Designing a minibinder against a Sutterella HAD hydrolase

A tryptophan, next to a proline in one of the target's helices, is the most distinctive residue of this site. The target is a family IA HAD hydrolase from Sutterella, possibly a single domain of it, and the binder is a 77-residue minibinder with three helices. All structures and outcomes here come from computation, with no assay behind them.

Target sequence: MPALPMSWPKLLILDCDGVLVDSEPLACEADAAAVQIFGTKMLSSAQAMKRFTGKSAAYMRDVLTHEFGVKDIDGCMQKKDDILWGLYREKLHTTPGLLAALHKLREAGIALCVASNSGHQRLEHTFAVTDLRAFFGNNIFSAEDVAHGKPAPDLHLYAAARMGFKPTEALVIDDSPSGIEGASAAGIRSLGFIGTNRLGKPWETALMAAGAQDLISSFDELLLKLGLCGKFQSCTNDNTASL

Starting binder: MSEEERLQRELGIRLFRFFMKNPSLVDDIAYEVALDLLAEIEEMPISSEEEKERKLEELKKRLLEEVKEEKRRWARR

Backbone model:
Amino acid sequence: MPALPMSWPKLLILDCDGVLVDSEPLACEADAAAVQIFGTKMLSSAQAMKRFTGKSAAYMRDVLTHEFGVKDIDGCMQKKDDILWGLYREKLHTTPGLLAALHKLREAGIALCVASNSGHQRLEHTFAVTDLRAFFGNNIFSAEDVAHGKPAPDLHLYAAARMGFKPTEALVIDDSPSGIEGASAAGIRSLGFIGTNRLGKPWETALMAAGAQDLISSFDELLLKLGLCGKFQSCTNDNTASL
Amino acid sequence: MSEEERLQRELGIRLFRFFMKNPSLVDDIAYEVALDLLAEIEEMPISSEEEKERKLEELKKRLLEEVKEEKRRWARR
Repeated sequence: MPALPMSWPKLLILDCDGVLVDSEPLACEADAAAVQIFGTKMLSSAQAMKRFTGKSAAYMRDVLTHEFGVKDIDGCMQKKDDILWGLYREKLHTTPGLLAALHKLREAGIALCVASNSGHQRLEHTFAVTDLRAFFGNNIFSAEDVAHGKPAPDLHLYAAARMGFKPTEALVIDDSPSGIEGASAAGIRSLGFIGTNRLGKPWETALMAAGAQDLISSFDELLLKLGLCGKFQSCTNDNTASL
Repeated sequence: MSEEERLQRELGIRLFRFFMKNPSLVDDIAYEVALDLLAEIEEMPISSEEEKERKLEELKKRLLEEVKEEKRRWARR
């Protein structure tokens, strides 16, 4: 394995949902509430978490139509979105430790961007209720911007190019196997983020199989791996980042 | 981690890599089957590399069959 560049990484490419924000519980609440209005069978938040985490919108539409008696599926999905945006305004917060880590990364001169399979409209709801715009500006890239989203390499290659960096200069942080696969396909090293993982060790195994170089459960762990301890003066003689 | 846990993790990684390199297979239904098999691996006794390789081949076959069965169940809805 070739040695890492002295100033690696120069760019972090971060997923949004499950990395910047822990949005899944709110999505599950919204699912349950919408199905209570549109379905003939009740869906709990816990059931939504179990059935739909990591699944596509098409999968969810199929399940709600065939198993929960939702006839007006388009109306149900629109209602879910409307409820979700209200929950975002009330309850959406950035992942613990994220904002402090972003300040440290910027202070270290590491460029930052977002790469998400979500559309720009959905990303705007997240950024409207958080202070993340201050860190990312217009460097928020969506699968809408490319021919193929994750797990294809297109989005990550696009993000690196738009930010002015080579794949070997970047590091991807993503909580899903499809995002890690996209990074691998792009030739970009990645870390699997498991701080919001509710699917257990099988999900961790899937992230490693997809090509994650390692797993991190917090942004404090990210800073340690990059040699950017929470306090620079507190780094000890034995503090070595191996990433 | 114990030697057994290492073998289990390696088995899971190799099974999921097999799954991923068949992209026409990969969809939400198949992902659920694959994740369920990964959960089973955490409980499988494995004491040798030879045993790991045997279980890997068995699990590859199970994955393909269970995905087919699950997709048939979905099609019959």

In the starting model, binder helix 1 lies against target A206 and M208 to A210. Helix 2 runs from target K55, S56 and Y59 to the stretch around P202 and W203, while the binder's C-terminal end meets target Y59, D62, V63 and H66. Each mutant is made from, and compared with, the working design, meaning the best so far. Swaps are always in the binder.

1. What's the binding verdict on A39V? Prediction: unfavorable, with weaker binding. A39, in helix 2, only grazes target P202, and with valine the model finds no reliable placement for the binder. A branched side chain may be too bulky here.

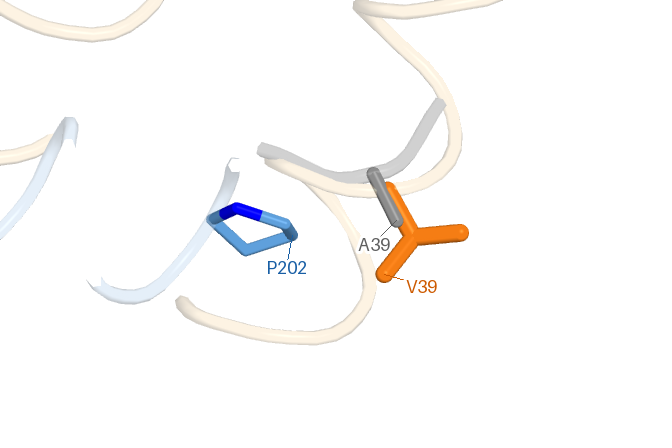
A39V near target P202, with the old side chain in gray, the new one in orange and target residues in blue. Dashes in these pictures mark polar contacts in a single prediction; the description keeps to bonds found in a majority of the models.

2. What's the effect of R73K on binding? Prediction: neutral. Neither arginine nor lysine at this helix 3 position keeps a steady contact with the target, and the positive charge is preserved. The working design keeps R73.

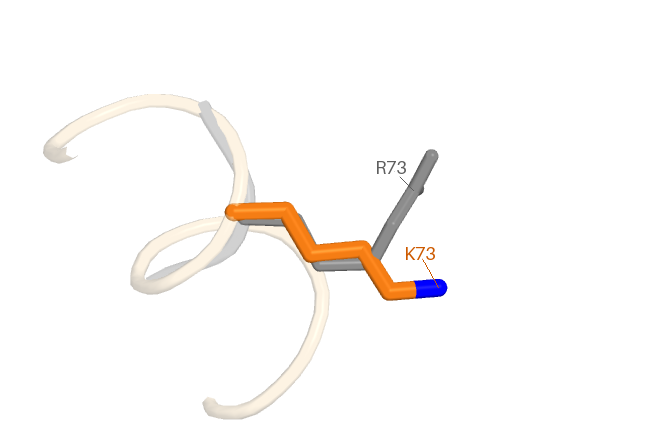
R73K, with no target residue close enough to draw.

3. How should the E42M mutant rank against the working design? Prediction: far below it. E42, in helix 2, rests against target K201 and P202, and with methionine the binding pose becomes uncertain. Losing a negative charge near the lysine may matter in this setting, though no salt bridge is modelled between them.

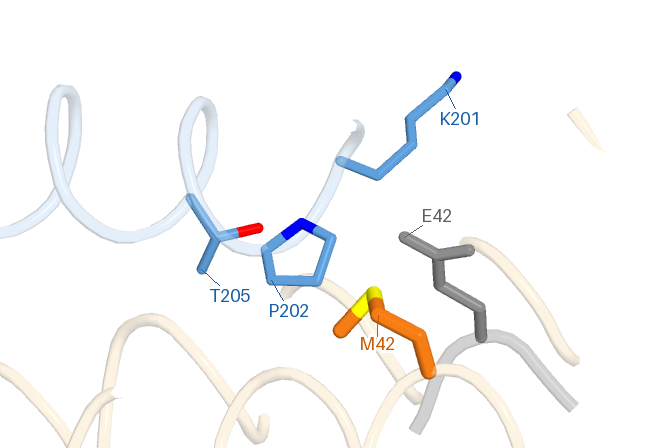
E42M with target K201, P202 and T205.

4. What's the verdict on L35A? Prediction: very unfavorable, with much weaker binding. L35, in helix 2, packs against the rings of target P202 and W203. The alanine mutant has no dependable pose, probably because a methyl group cannot cover this hydrophobic surface.

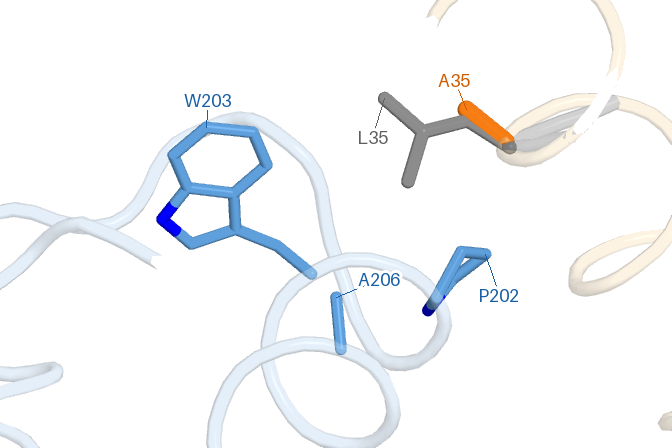
L35A, laid onto the earlier design's pose, with target P202, W203 and A206.

5. What effect does I13Q have on binding? Prediction: strongly negative. I13, in helix 1, sits on target M208 and A209. With glutamine the model cannot settle on a complex, which suggests that a polar amide is a poor partner for these nonpolar residues.

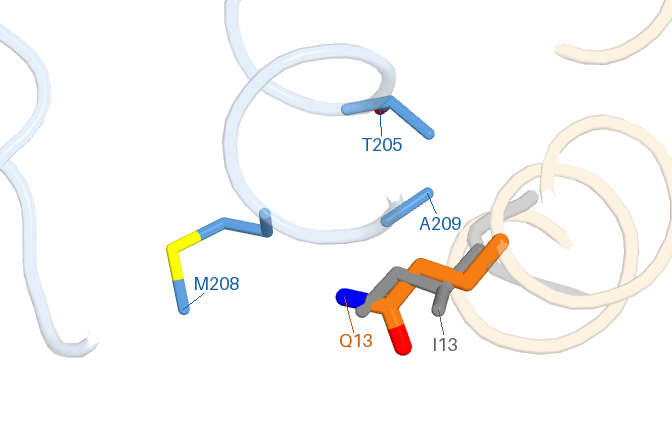
I13Q with target T205, M208 and A209.

6. Where should G12S rank against the working design? Prediction: far below it. G12, in helix 1, just brushes target T205, and serine leaves the binder's placement in doubt. So light a contact says little, but there may be no room for a side chain.

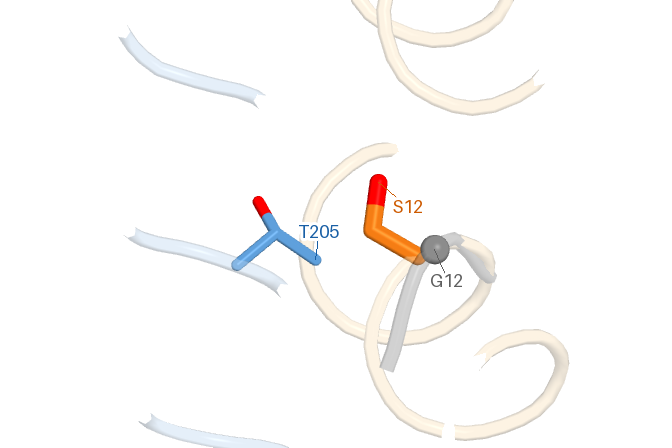
G12S, laid onto the earlier design's pose, with target T205.

7. What's the binding verdict on R77W? Prediction: much weaker binding. R77, the binder's C-terminal residue, forms a salt bridge with target D62 and both hydrogen-bonds to and lies against H66. The tryptophan mutant yields no trustworthy pose. An uncharged ring cannot replace the salt bridge, which is a likely cause.

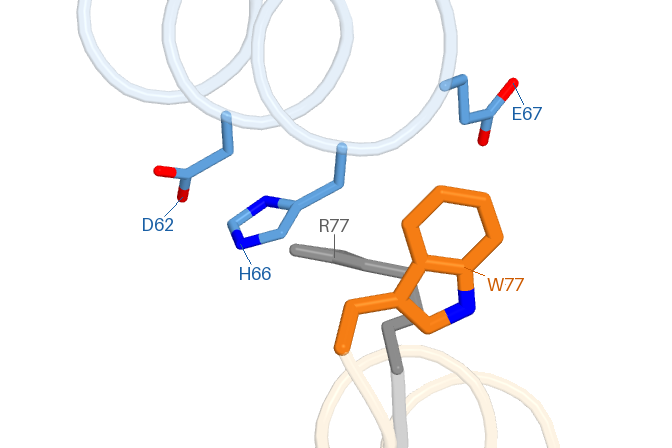
R77W with target D62, H66 and E67.

8. What's the effect of E32R? Prediction: neutral. E32, in helix 2, hydrogen-bonds to target Y59, whereas arginine only skims K55 and Y59. Reversing the charge makes no real difference, so that bond appears dispensable. E32 stays in the working design.

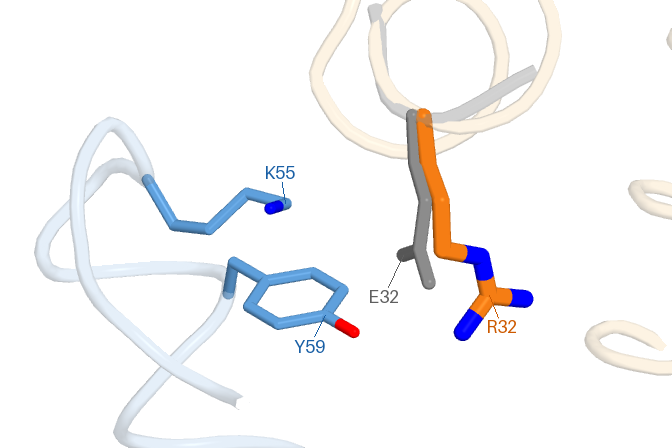
E32R with target K55 and Y59.

9. How should E42T rank against the working design? Prediction: below it. Threonine still touches target K201 but loses the contact with P202, plausibly because it is shorter than glutamate. Elsewhere, binder E32 replaces D28 against target K55.

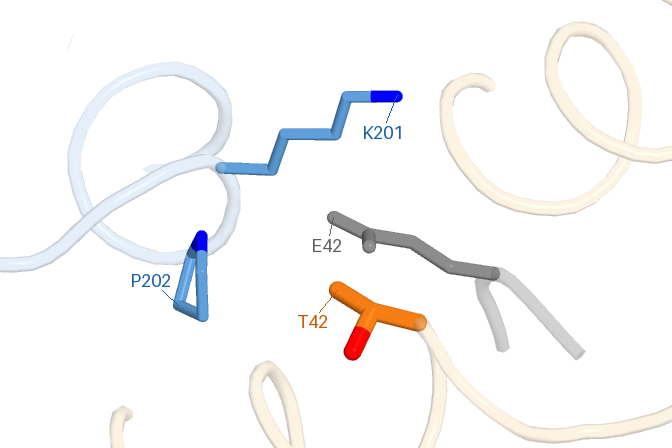
E42T with target K201 and P202.

10. What's the verdict on L35R? Prediction: unfavorable, with weaker binding. Leucine's fit against target P202 and W203 gives way to an uncertain pose. Arginine has plenty of length, but its charged tip probably suits this nonpolar patch poorly.

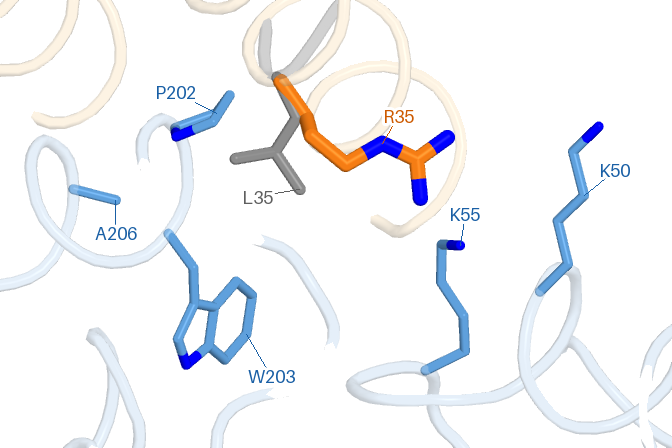
L35R, laid onto the earlier design's pose, with target residues including P202, W203 and A206.

11. What effect does G12Q have on binding? Prediction: strongly negative. Glycine's light touch on target T205 is again replaced by a complex the model cannot pin down. Both a small and a long side chain fare badly, consistent with helix 1 needing to pass close to the target.

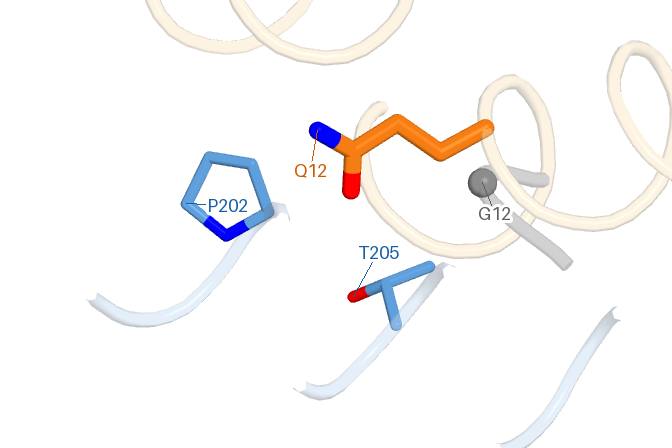
G12Q with target P202 and T205.

12. Where should L35I rank against the working design? Prediction: far below it. Isoleucine matches leucine in size and is just as hydrophobic, yet it gives no convincing pose. Shape seems to matter too: branching next to the backbone may hinder the fit to target P202 and W203.

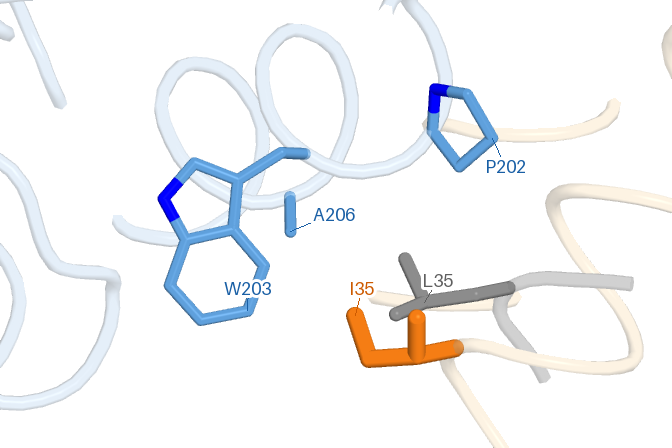
L35I with target P202, W203 and A206.

13. What's the binding verdict on Y31F? Prediction: favorable, with stronger binding. Y31, in helix 2, makes only glancing contact with target P177, while phenylalanine packs against K55, P177 and W203. Removing the hydroxyl probably lets the ring settle among these side chains without burying a polar group. F31 joins the working design.

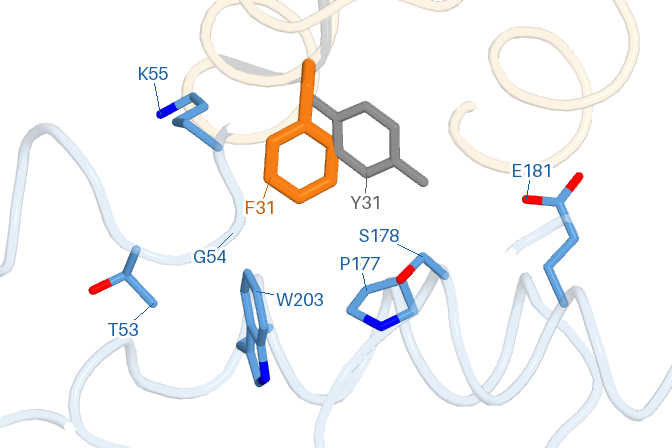
Y31F with target residues including K55, P177 and W203.

14. What's the effect of I13N? Prediction: strongly negative. Isoleucine's packing on target M208 and A209 gives way to an unresolved pose, as it does with glutamine. Amides of both lengths do poorly, pointing to a need for a hydrophobic side chain.

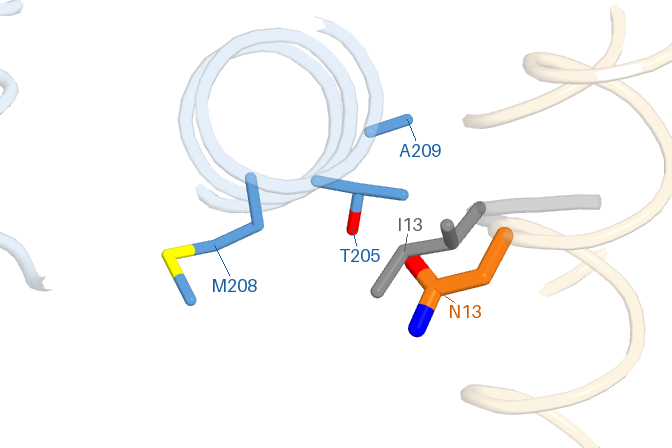
I13N with target T205, M208 and A209.

15. How should the mutant combining L35F, E42M and R76K rank against the working design? Prediction: above it. F35 keeps leucine's contacts with target P202 and W203 and also reaches L199, while binder L38 gains a contact with target A206. M42 rests on target K201 and P202, as glutamate does. Position 76, in helix 3, has no steady target contact with either side chain. A broad aromatic ring is a plausible match for this patch, but no single swap can take the credit. E42M does very badly alone in mutant 3, so its effect appears to depend on the surrounding sequence. All three swaps are carried forward.

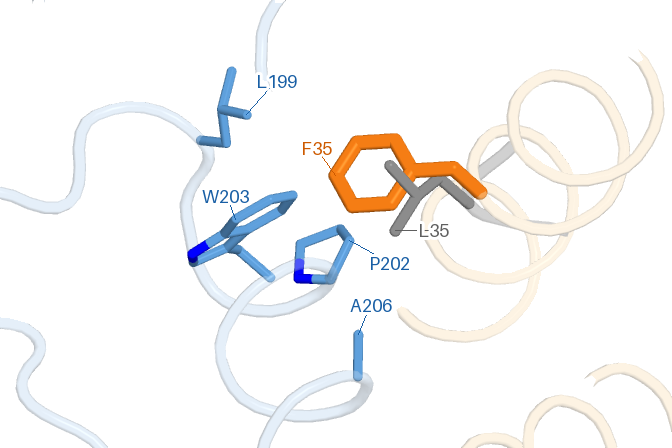
L35F with target L199, P202, W203 and A206.

16. What's the verdict on I29R? Prediction: unfavorable, with weaker binding. I29, in helix 2, scarcely meets target Y59, and arginine packs against it. However, binder W74 loses its own contact with Y59, binder E32 loses a salt bridge it has by now formed with target K55, and binder M42 leaves target K201. The new contact seems to cost more than it brings.

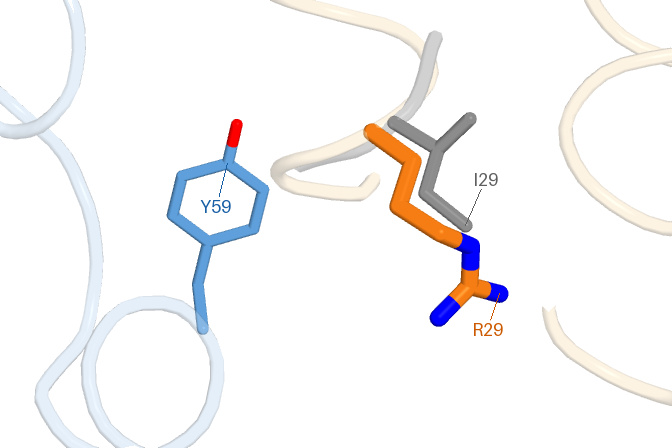
I29R with target Y59.

17. What effect does P23Y have on binding? Prediction: strongly positive. Neither proline nor tyrosine at this helix 1 position touches the target steadily, so direct contact does not explain the gain. Elsewhere, binder L25 now packs on target P151 and P177, and binder E5 forms a salt bridge with target K201. Meanwhile, binder F31 leaves target W203, and binder E32 loses its salt bridge with target K55. Removing proline's backbone constraint may let the neighboring loop sit differently. Y23 is kept.

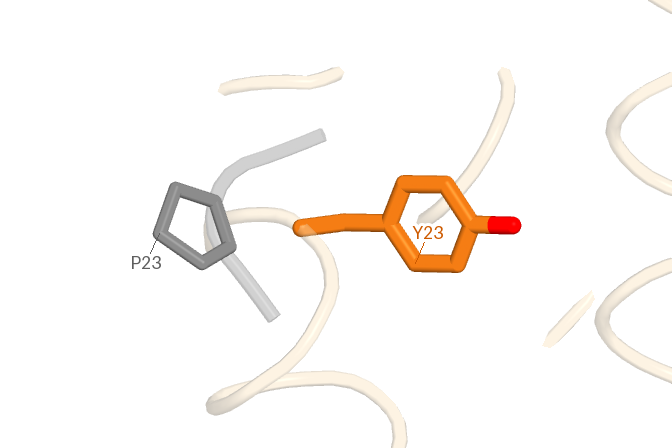
P23Y, with no target residue close enough to draw.

The best design overall carries P23Y, Y31F, L35F, E42M and R76K. Its interface is modelled with confidence, and it is predicted to bind far better than the starting design.

Final binder: MSEEERLQRELGIRLFRFFMKNYSLVDDIAFEVAFDLLAEIMEMPISSEEEKERKLEELKKRLLEEVKEEKRRWAKR

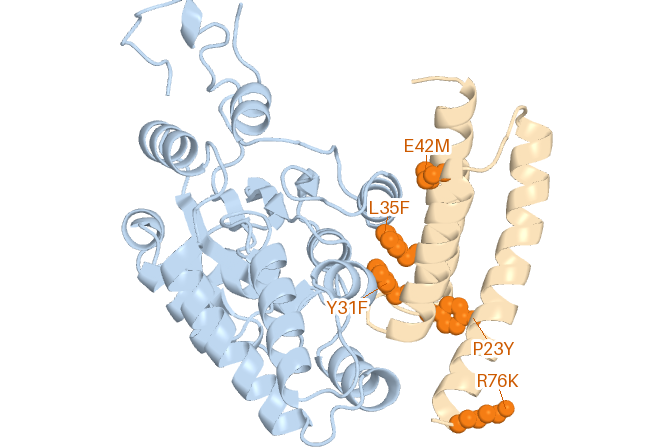
The whole final complex, with the target in pale blue, the binder in pale orange and side chains that differ from the start as orange spheres.

What does this target want from a binder? The predictions favor a hydrophobic center with polar partners around it. Over target L199, P202 and W203, they favor leucine at binder position 35, or phenylalanine as part of the combined swap. Position 31 does better with phenylalanine than tyrosine, and position 13 favors a nonpolar side chain against target M208 and A209. Space appears tight at binder G12 and A39. At the C-terminus, arginine is favored over tryptophan, and in the final model R77 pairs with target D62 and E67. Away from direct contact, tyrosine is much preferred to proline at position 23.

Binder F16, R17, M20, L25, V26, L38 and W74 also line the final interface, along with D28, which hydrogen-bonds to target S56, and E5, which pairs with target K201. None of these is swapped, so their importance is untested.

The predictions argue against amides at binder position 13, larger side chains at 12 and 39, arginine at 29, and alanine, isoleucine or arginine at 35. At position 42 they disfavor threonine, and they support methionine only in the company of the other swaps.